Interviewer: The target is the plasmid maintenance system killer protein from Deinococcus: MKFEFGSAIIKDIYEQGFSSRYARKFGPEVVKGFFKVMDRIDAAADEFDLAAFRGLNYKALQGNRSHQHSLRINDQWRVVVERQQAADGTWLLVVNIEDYH

The starting nanobody, numbered sequentially along its chain, is: QVQLQESGGGLVQPGGSLRLSCAASGDVDSIDEMGWYRQSPGKQRELVATITRDGTTIHVYSVKGRFTISRENAKNAWYLQMNSLKPEDTGVYYCHAIFLGRPGSWGQGTQVTVSS

The two are predicted to dock like this:
């Protein structure tokens, strides 16, 4: 599934991994989890295929965040994305890594 | 925490220009990145542009070359310069403070209308 970054910070973490100065805020477990989520987004054919990964818990957020979806890293952390429409289907804008709590 | 106030919206003809401003107050030093979003009638809110503390930017394809995000640290203010405006740019424009690792904060929005 196609994706791009809606945050320069998150893009830097994806491109530099643990070398990113921003990655230090999250620590290695969360950064590894982020890469696993990104690997599953990349491997998915479409958002229906992505939604079939039970462990990701791909779902819309509530209220004034209904334009956003989340994918689970673990019990504490999630990846936040926004759906974008194109002629060849939906693609994802990856915008943040967030603490649930 | 952080409060955001947008300004600079209005009615403009196609091809015109507007400059939106976002003023931040409160715990402004906690802002890691500022974004501009817009919501067109009948559509979901969408990203327009972002800027980090060190000035690294992203602009979405539909506005690249026409819109420029910038910041003024001395005033805790961010700007969206909007040139070559089109009717499809019509919507409510929001600034959105990004706090790395936690949910962001939204402004109240400013209306931009591009019409003949």

Designer: Every structure and binding outcome discussed here is a computational prediction, not a measurement.

Interviewer: What does G101Q do to the nanobody?

Designer: It is predicted to bind far more weakly. Gly101, in CDR3, forms backbone-to-backbone hydrogen bonds with the target's Ile97 and Asp99. With glutamine, no reliable binding arrangement emerges. Such a close approach may leave no room for a side chain.

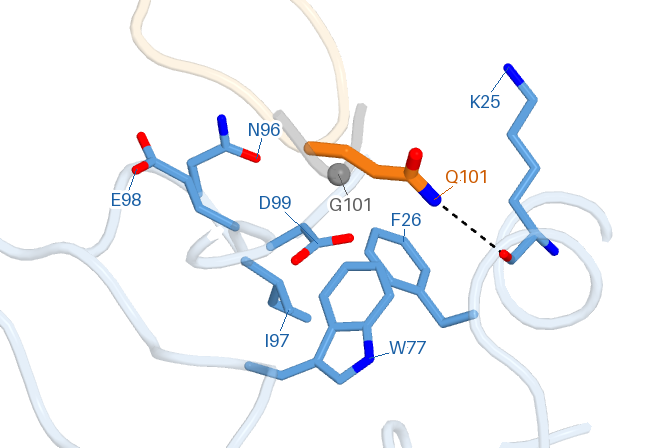
G101Q near target Ile97 and Asp99, with the old side chain gray, the new one orange and target residues blue. Only one of the repeated predictions is pictured each time, with dashes for its possible hydrogen bonds; a bond that most other predictions lack is treated as absent in the text.

Interviewer: What about E33I/I58H?

Designer: The modelled interface deteriorates sharply. Glu33 in CDR1 hydrogen-bonds to the target's Ser7 and the backbone of Ala8, while Ile58 in CDR2 rests against both. The variant has no dependable placement. Isoleucine's side chain cannot make hydrogen bonds and histidine is more polar, so either change could be responsible.

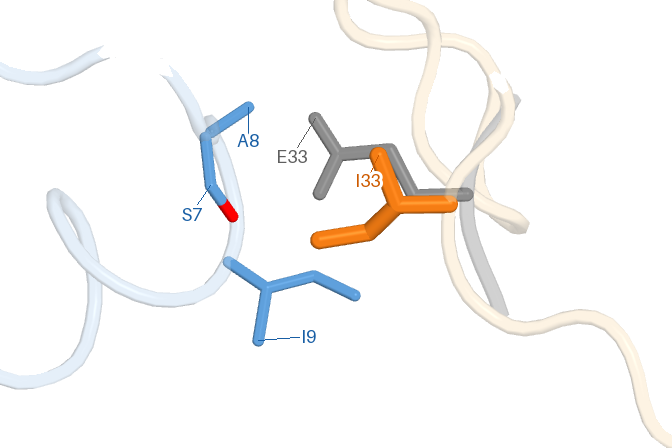
E33I, overlaid on the earlier pose, beside target Ser7, Ala8 and Ile9.

Interviewer: And G101N?

Designer: It is predicted to diminish binding greatly. Asparagine can often adopt glycine's unusual backbone angles, yet the pairing with target Ile97 and Asp99 gives way to an uncertain complex. That suggests space matters here.

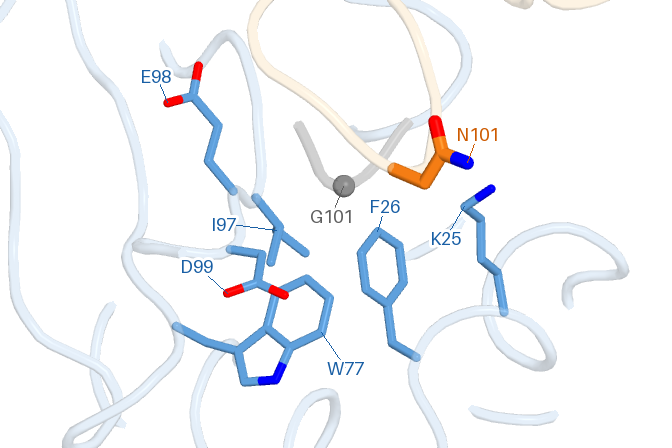
G101N, overlaid on the earlier pose, near target Ile97 and Asp99.

Interviewer: How does T57K/I58T fare?

Designer: It is far inferior by the score. Thr57 in CDR2 has no consistent contact, whereas Ile58 covers the target's Ser7 and Ala8. The variant finds no clear position. Threonine offers less nonpolar surface than isoleucine, but the added lysine could also be to blame.

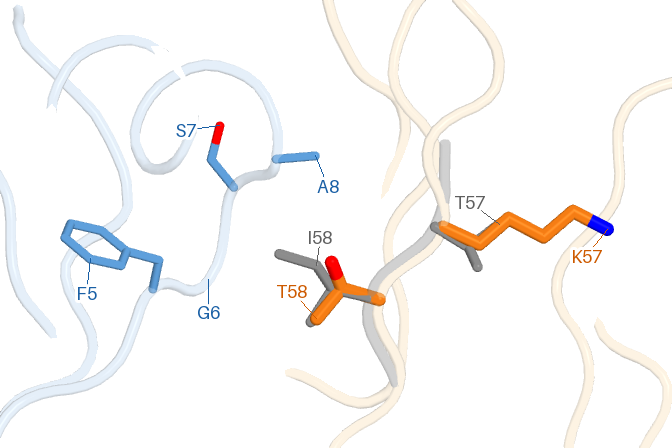
T57K/I58T, overlaid on the earlier pose, near target Gly6, Ser7 and Ala8.

Interviewer: What happens with T56S/L100A?

Designer: Predicted binding is much weaker. Thr56 in CDR2 only grazes target Ala8, but Leu100 in CDR3 nestles against the target's Ile9, Lys25 and Phe26, with a backbone hydrogen bond to Lys25. The variant's placement is unreliable. Alanine probably underfills that hydrophobic patch, though the changes are not separated.

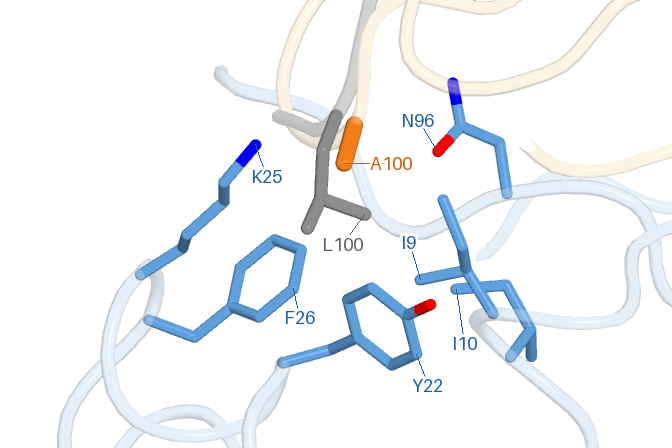
L100A beside target Ile9, Lys25 and Phe26.

Interviewer: What does G101V give?

Designer: A large deterioration of the modelled interface. The bonds to target Ile97 and Asp99 can no longer be placed with confidence. Nonpolar valine fares like the polar replacements, pointing to size or backbone flexibility rather than polarity.

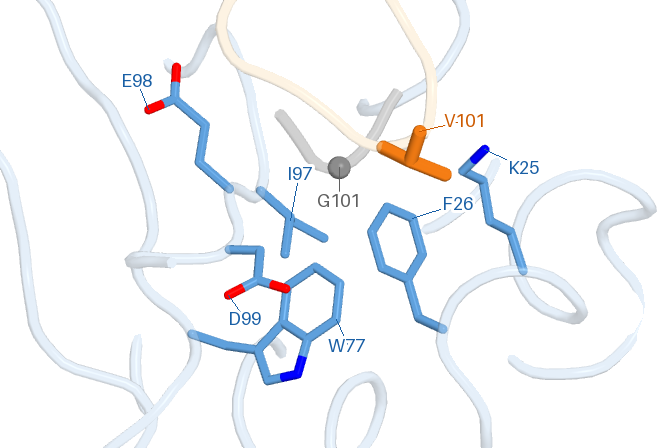
G101V, overlaid on the earlier pose, near target Phe26, Ile97 and Asp99.

Interviewer: And E33R/G101N?

Designer: This design is predicted to bind far more weakly. Arginine reverses the charge that faces target Ser7 and Ala8, and no convincing complex forms. G101N does that alone, so we learn little about arginine.

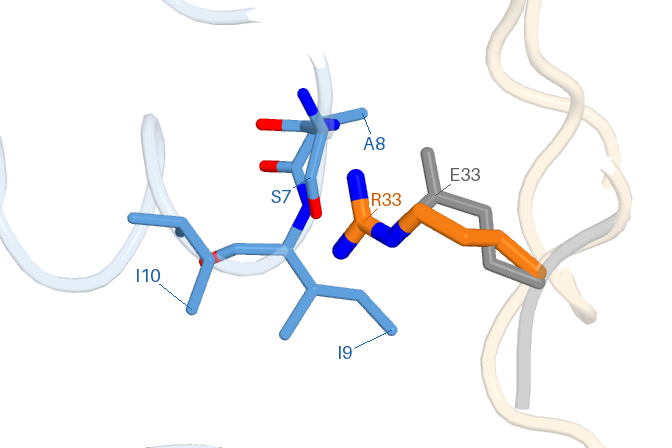
E33R, overlaid on the earlier pose, beside target Ser7, Ala8 and Ile9.

Interviewer: How about E33S/G101I?

Designer: By the score, it is greatly inferior, with no settled pose. Serine may be too short for Glu33's bonds to target Ser7 and Ala8, and isoleucine may crowd the approach to Ile97 and Asp99. Their effects cannot be told apart.

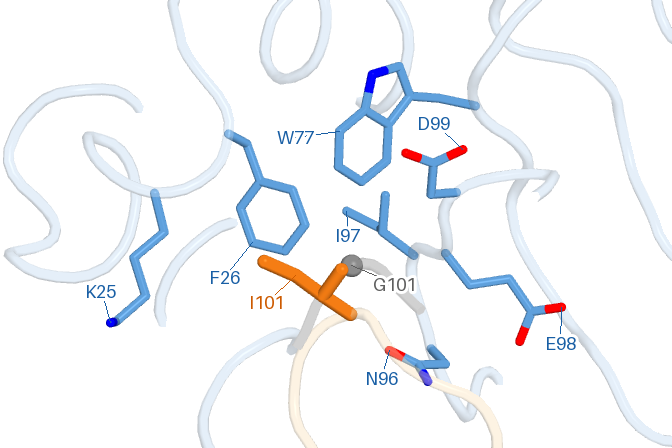
G101I near target Trp77, Ile97 and Asp99.

Interviewer: What comes of L100F?

Designer: It is predicted to diminish binding severely. Leucine's fit against target Ile9, Lys25 and Phe26 gives way to an uncertain arrangement. Phenylalanine is hydrophobic too, so the site probably selects for shape as well.

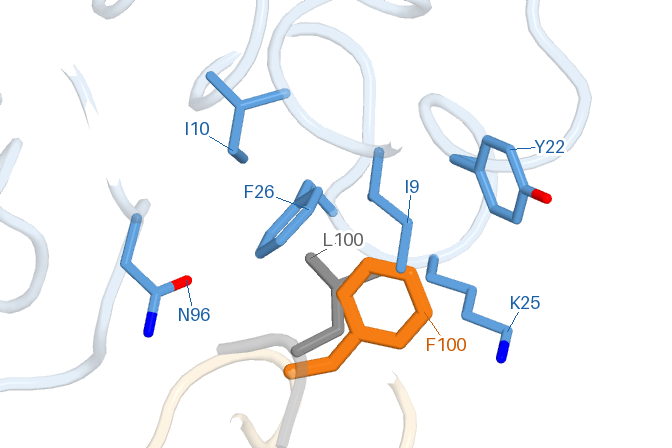
L100F among target Ile9, Tyr22, Lys25 and Phe26.

Interviewer: And T50Y?

Designer: The modelled interface deteriorates badly. Thr50 in CDR2 lightly brushes the target's Gly6 and Ala8, and with tyrosine the nanobody has no credible placement. The gap may be too narrow for a ring.

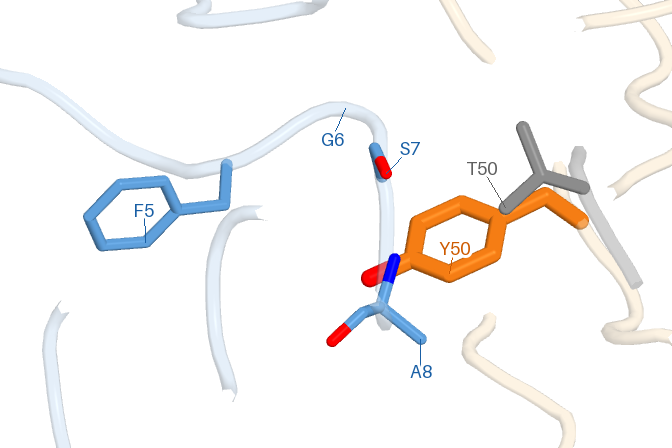
T50Y beside target Gly6, Ser7 and Ala8.

Interviewer: What about F99P/G101N?

Designer: It is predicted to bind much more weakly. Phe99 in CDR3 only skims target Asn96, and the variant yields no trustworthy complex. Proline restricts the backbone, but G101N is enough to account for the result. The start remains the working design.

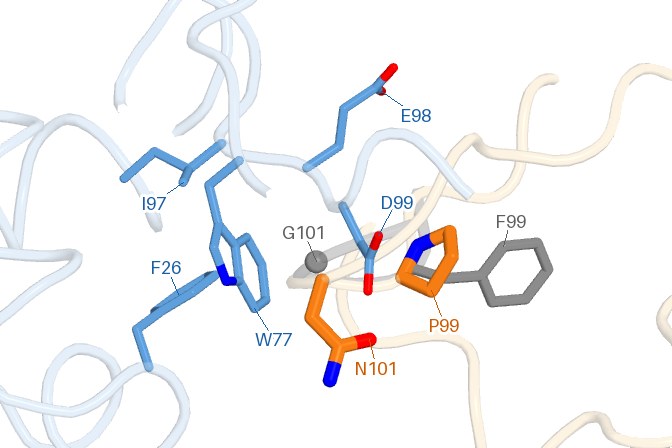
F99P/G101N near target Ile97, Glu98 and Asp99.

Interviewer: How does P103A do?

Designer: It is predicted to boost binding and becomes the working design. Pro103 in CDR3 leans on the target's Arg65 and Glu98, while alanine meets them only lightly. Reduced contact does not explain the gain. Perhaps removing proline's ring lets the loop settle better.

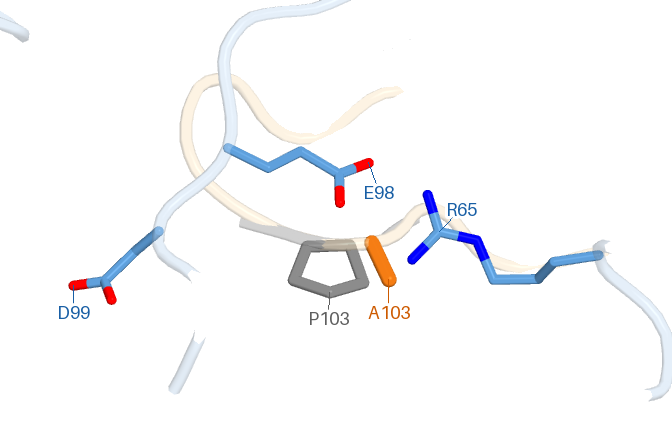
P103A beside target Arg65 and Glu98.

Interviewer: What does T56V do on top of that?

Designer: Predicted binding is essentially unchanged. Valine sits more fully against target Ala8 than threonine does, as suits two nonpolar side chains, but this brings no clear benefit. The working design keeps Thr56.

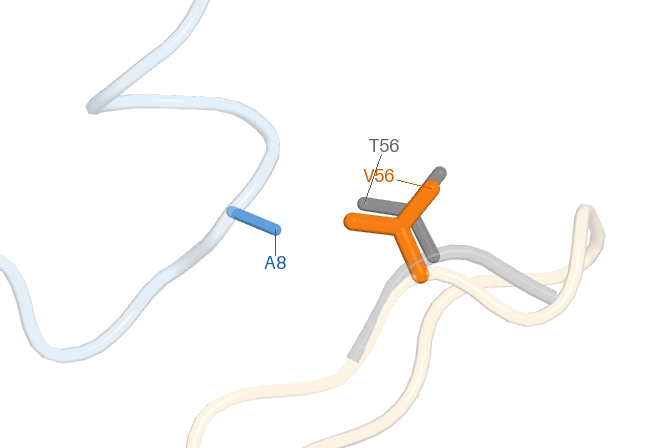
T56V next to target Ala8.

Interviewer: And L100R?

Designer: It is far inferior by the score. In the working design, Leu100 lies against the target's Ile9, Tyr22, Lys25 and Phe26. With arginine, no firm pose is found. A long, positive side chain probably suits neither the hydrophobic patch nor the neighbouring lysine.

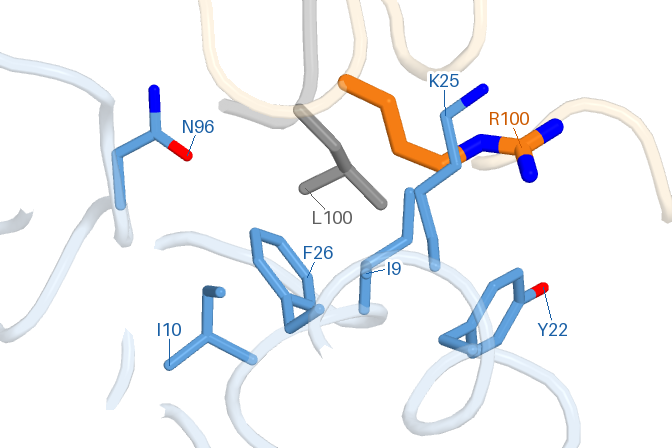
L100R among target Ile9, Tyr22, Lys25 and Phe26.

Interviewer: What happens with I98F/F99H?

Designer: The modelled interface improves greatly, and this becomes the working design. Ile98 in CDR3 just reaches target Asn96, whereas Phe98 presses against Ser7, Ile9, Ile10 and Asn96. His99 retains the backbone hydrogen bond to Asn96 that Phe99 makes in the P103A design.

Elsewhere, the nanobody's Glu33 gains a hydrogen bond to the backbone of target Ile9, and Gly101 gains a backbone bond to Asn96. Framework Tyr37 loses its hydrogen bond and contact with target Glu82. The ring at 98 plausibly fills hydrophobic space, but neither change appears alone, so the credit is shared.

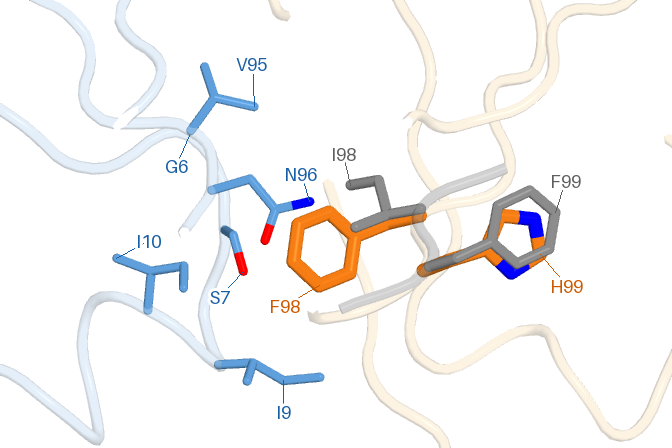
I98F/F99H near target Ser7, Ile9, Ile10 and Asn96.

Interviewer: How about I58Y/H99Q?

Designer: It is predicted to bind far more weakly. Tyr58 does not hold isoleucine's contacts with target Ser7 and Ala8, and Glu33 loses its bond to the Ile9 backbone. Gln99 keeps the backbone bond to Asn96. That casts suspicion on the bulky tyrosine without clearing glutamine.

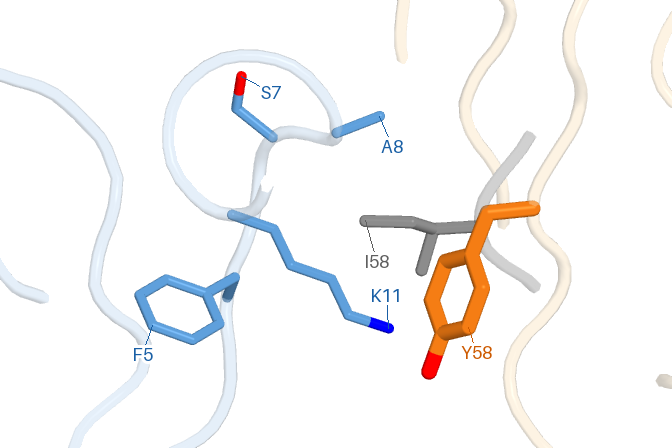
I58Y near target Ser7, Ala8 and Lys11.

Interviewer: And T50G?

Designer: It is predicted to diminish binding, so Thr50 stays. Glycine loses threonine's light contact with target Gly6 and Ala8, perhaps leaving a gap or loosening the backbone. Given the tyrosine result, a small side chain seems to fit best.

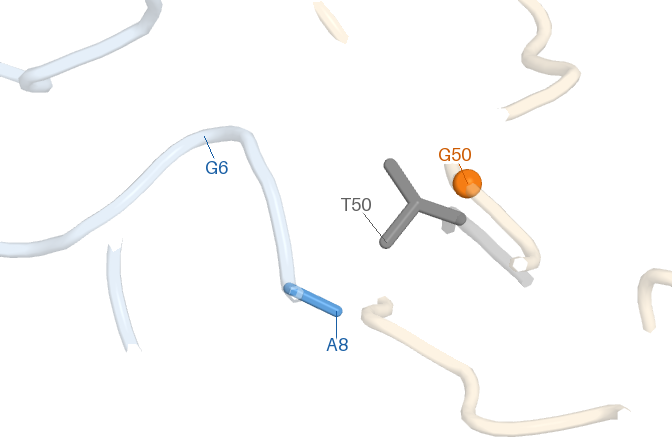
T50G near target Gly6 and Ala8.

Interviewer: Which design comes out best overall?

Designer: The one carrying I98F/F99H/P103A, which has a confidently modelled interface and is predicted to bind far more tightly than the start.

Its sequence is: QVQLQESGGGLVQPGGSLRLSCAASGDVDSIDEMGWYRQSPGKQRELVATITRDGTTIHVYSVKGRFTISRENAKNAWYLQMNSLKPEDTGVYYCHAFHLGRAGSWGQGTQVTVSS

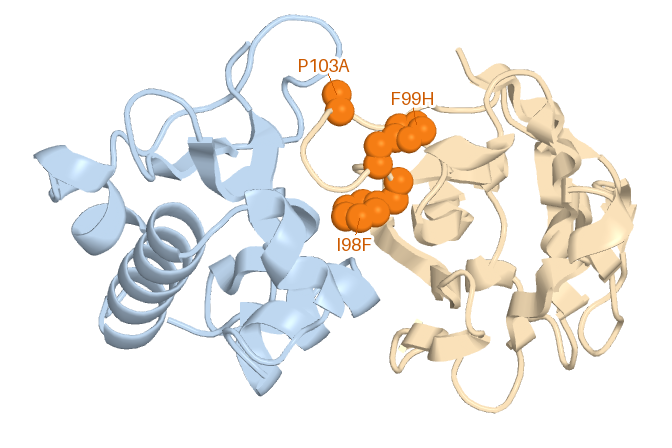
The final complex, with the target pale blue, the nanobody pale orange and the changed side chains as orange spheres.

Interviewer: What does this target want from a binder?

Designer: The predictions favor a CDR3 that combines hydrophobic fit with backbone hydrogen bonds. Leu100 fills the patch at target Ile9, Tyr22, Lys25 and Phe26. Aromatic Phe98, introduced together with His99, covers target Ile9 and Ile10. The backbones of His99, Gly101 and Arg102 bond to target Asn96, and Gly101 also pairs with Ile97 and Asp99. Alanine is preferred to proline at 103.

Around the target's Ser7 and Ala8, the favored design keeps Glu33 for hydrogen bonds, Ile58 for nonpolar contact and a small Thr50, although 33 and 58 are never changed alone. Its Asp54 forms a salt bridge with target Arg21 and its Leu47 touches target Gly6 and Leu93, both untested.

The predictions argue against adding a side chain at 101, putting an aromatic or positive residue at 100, or using either a large ring or glycine at 50.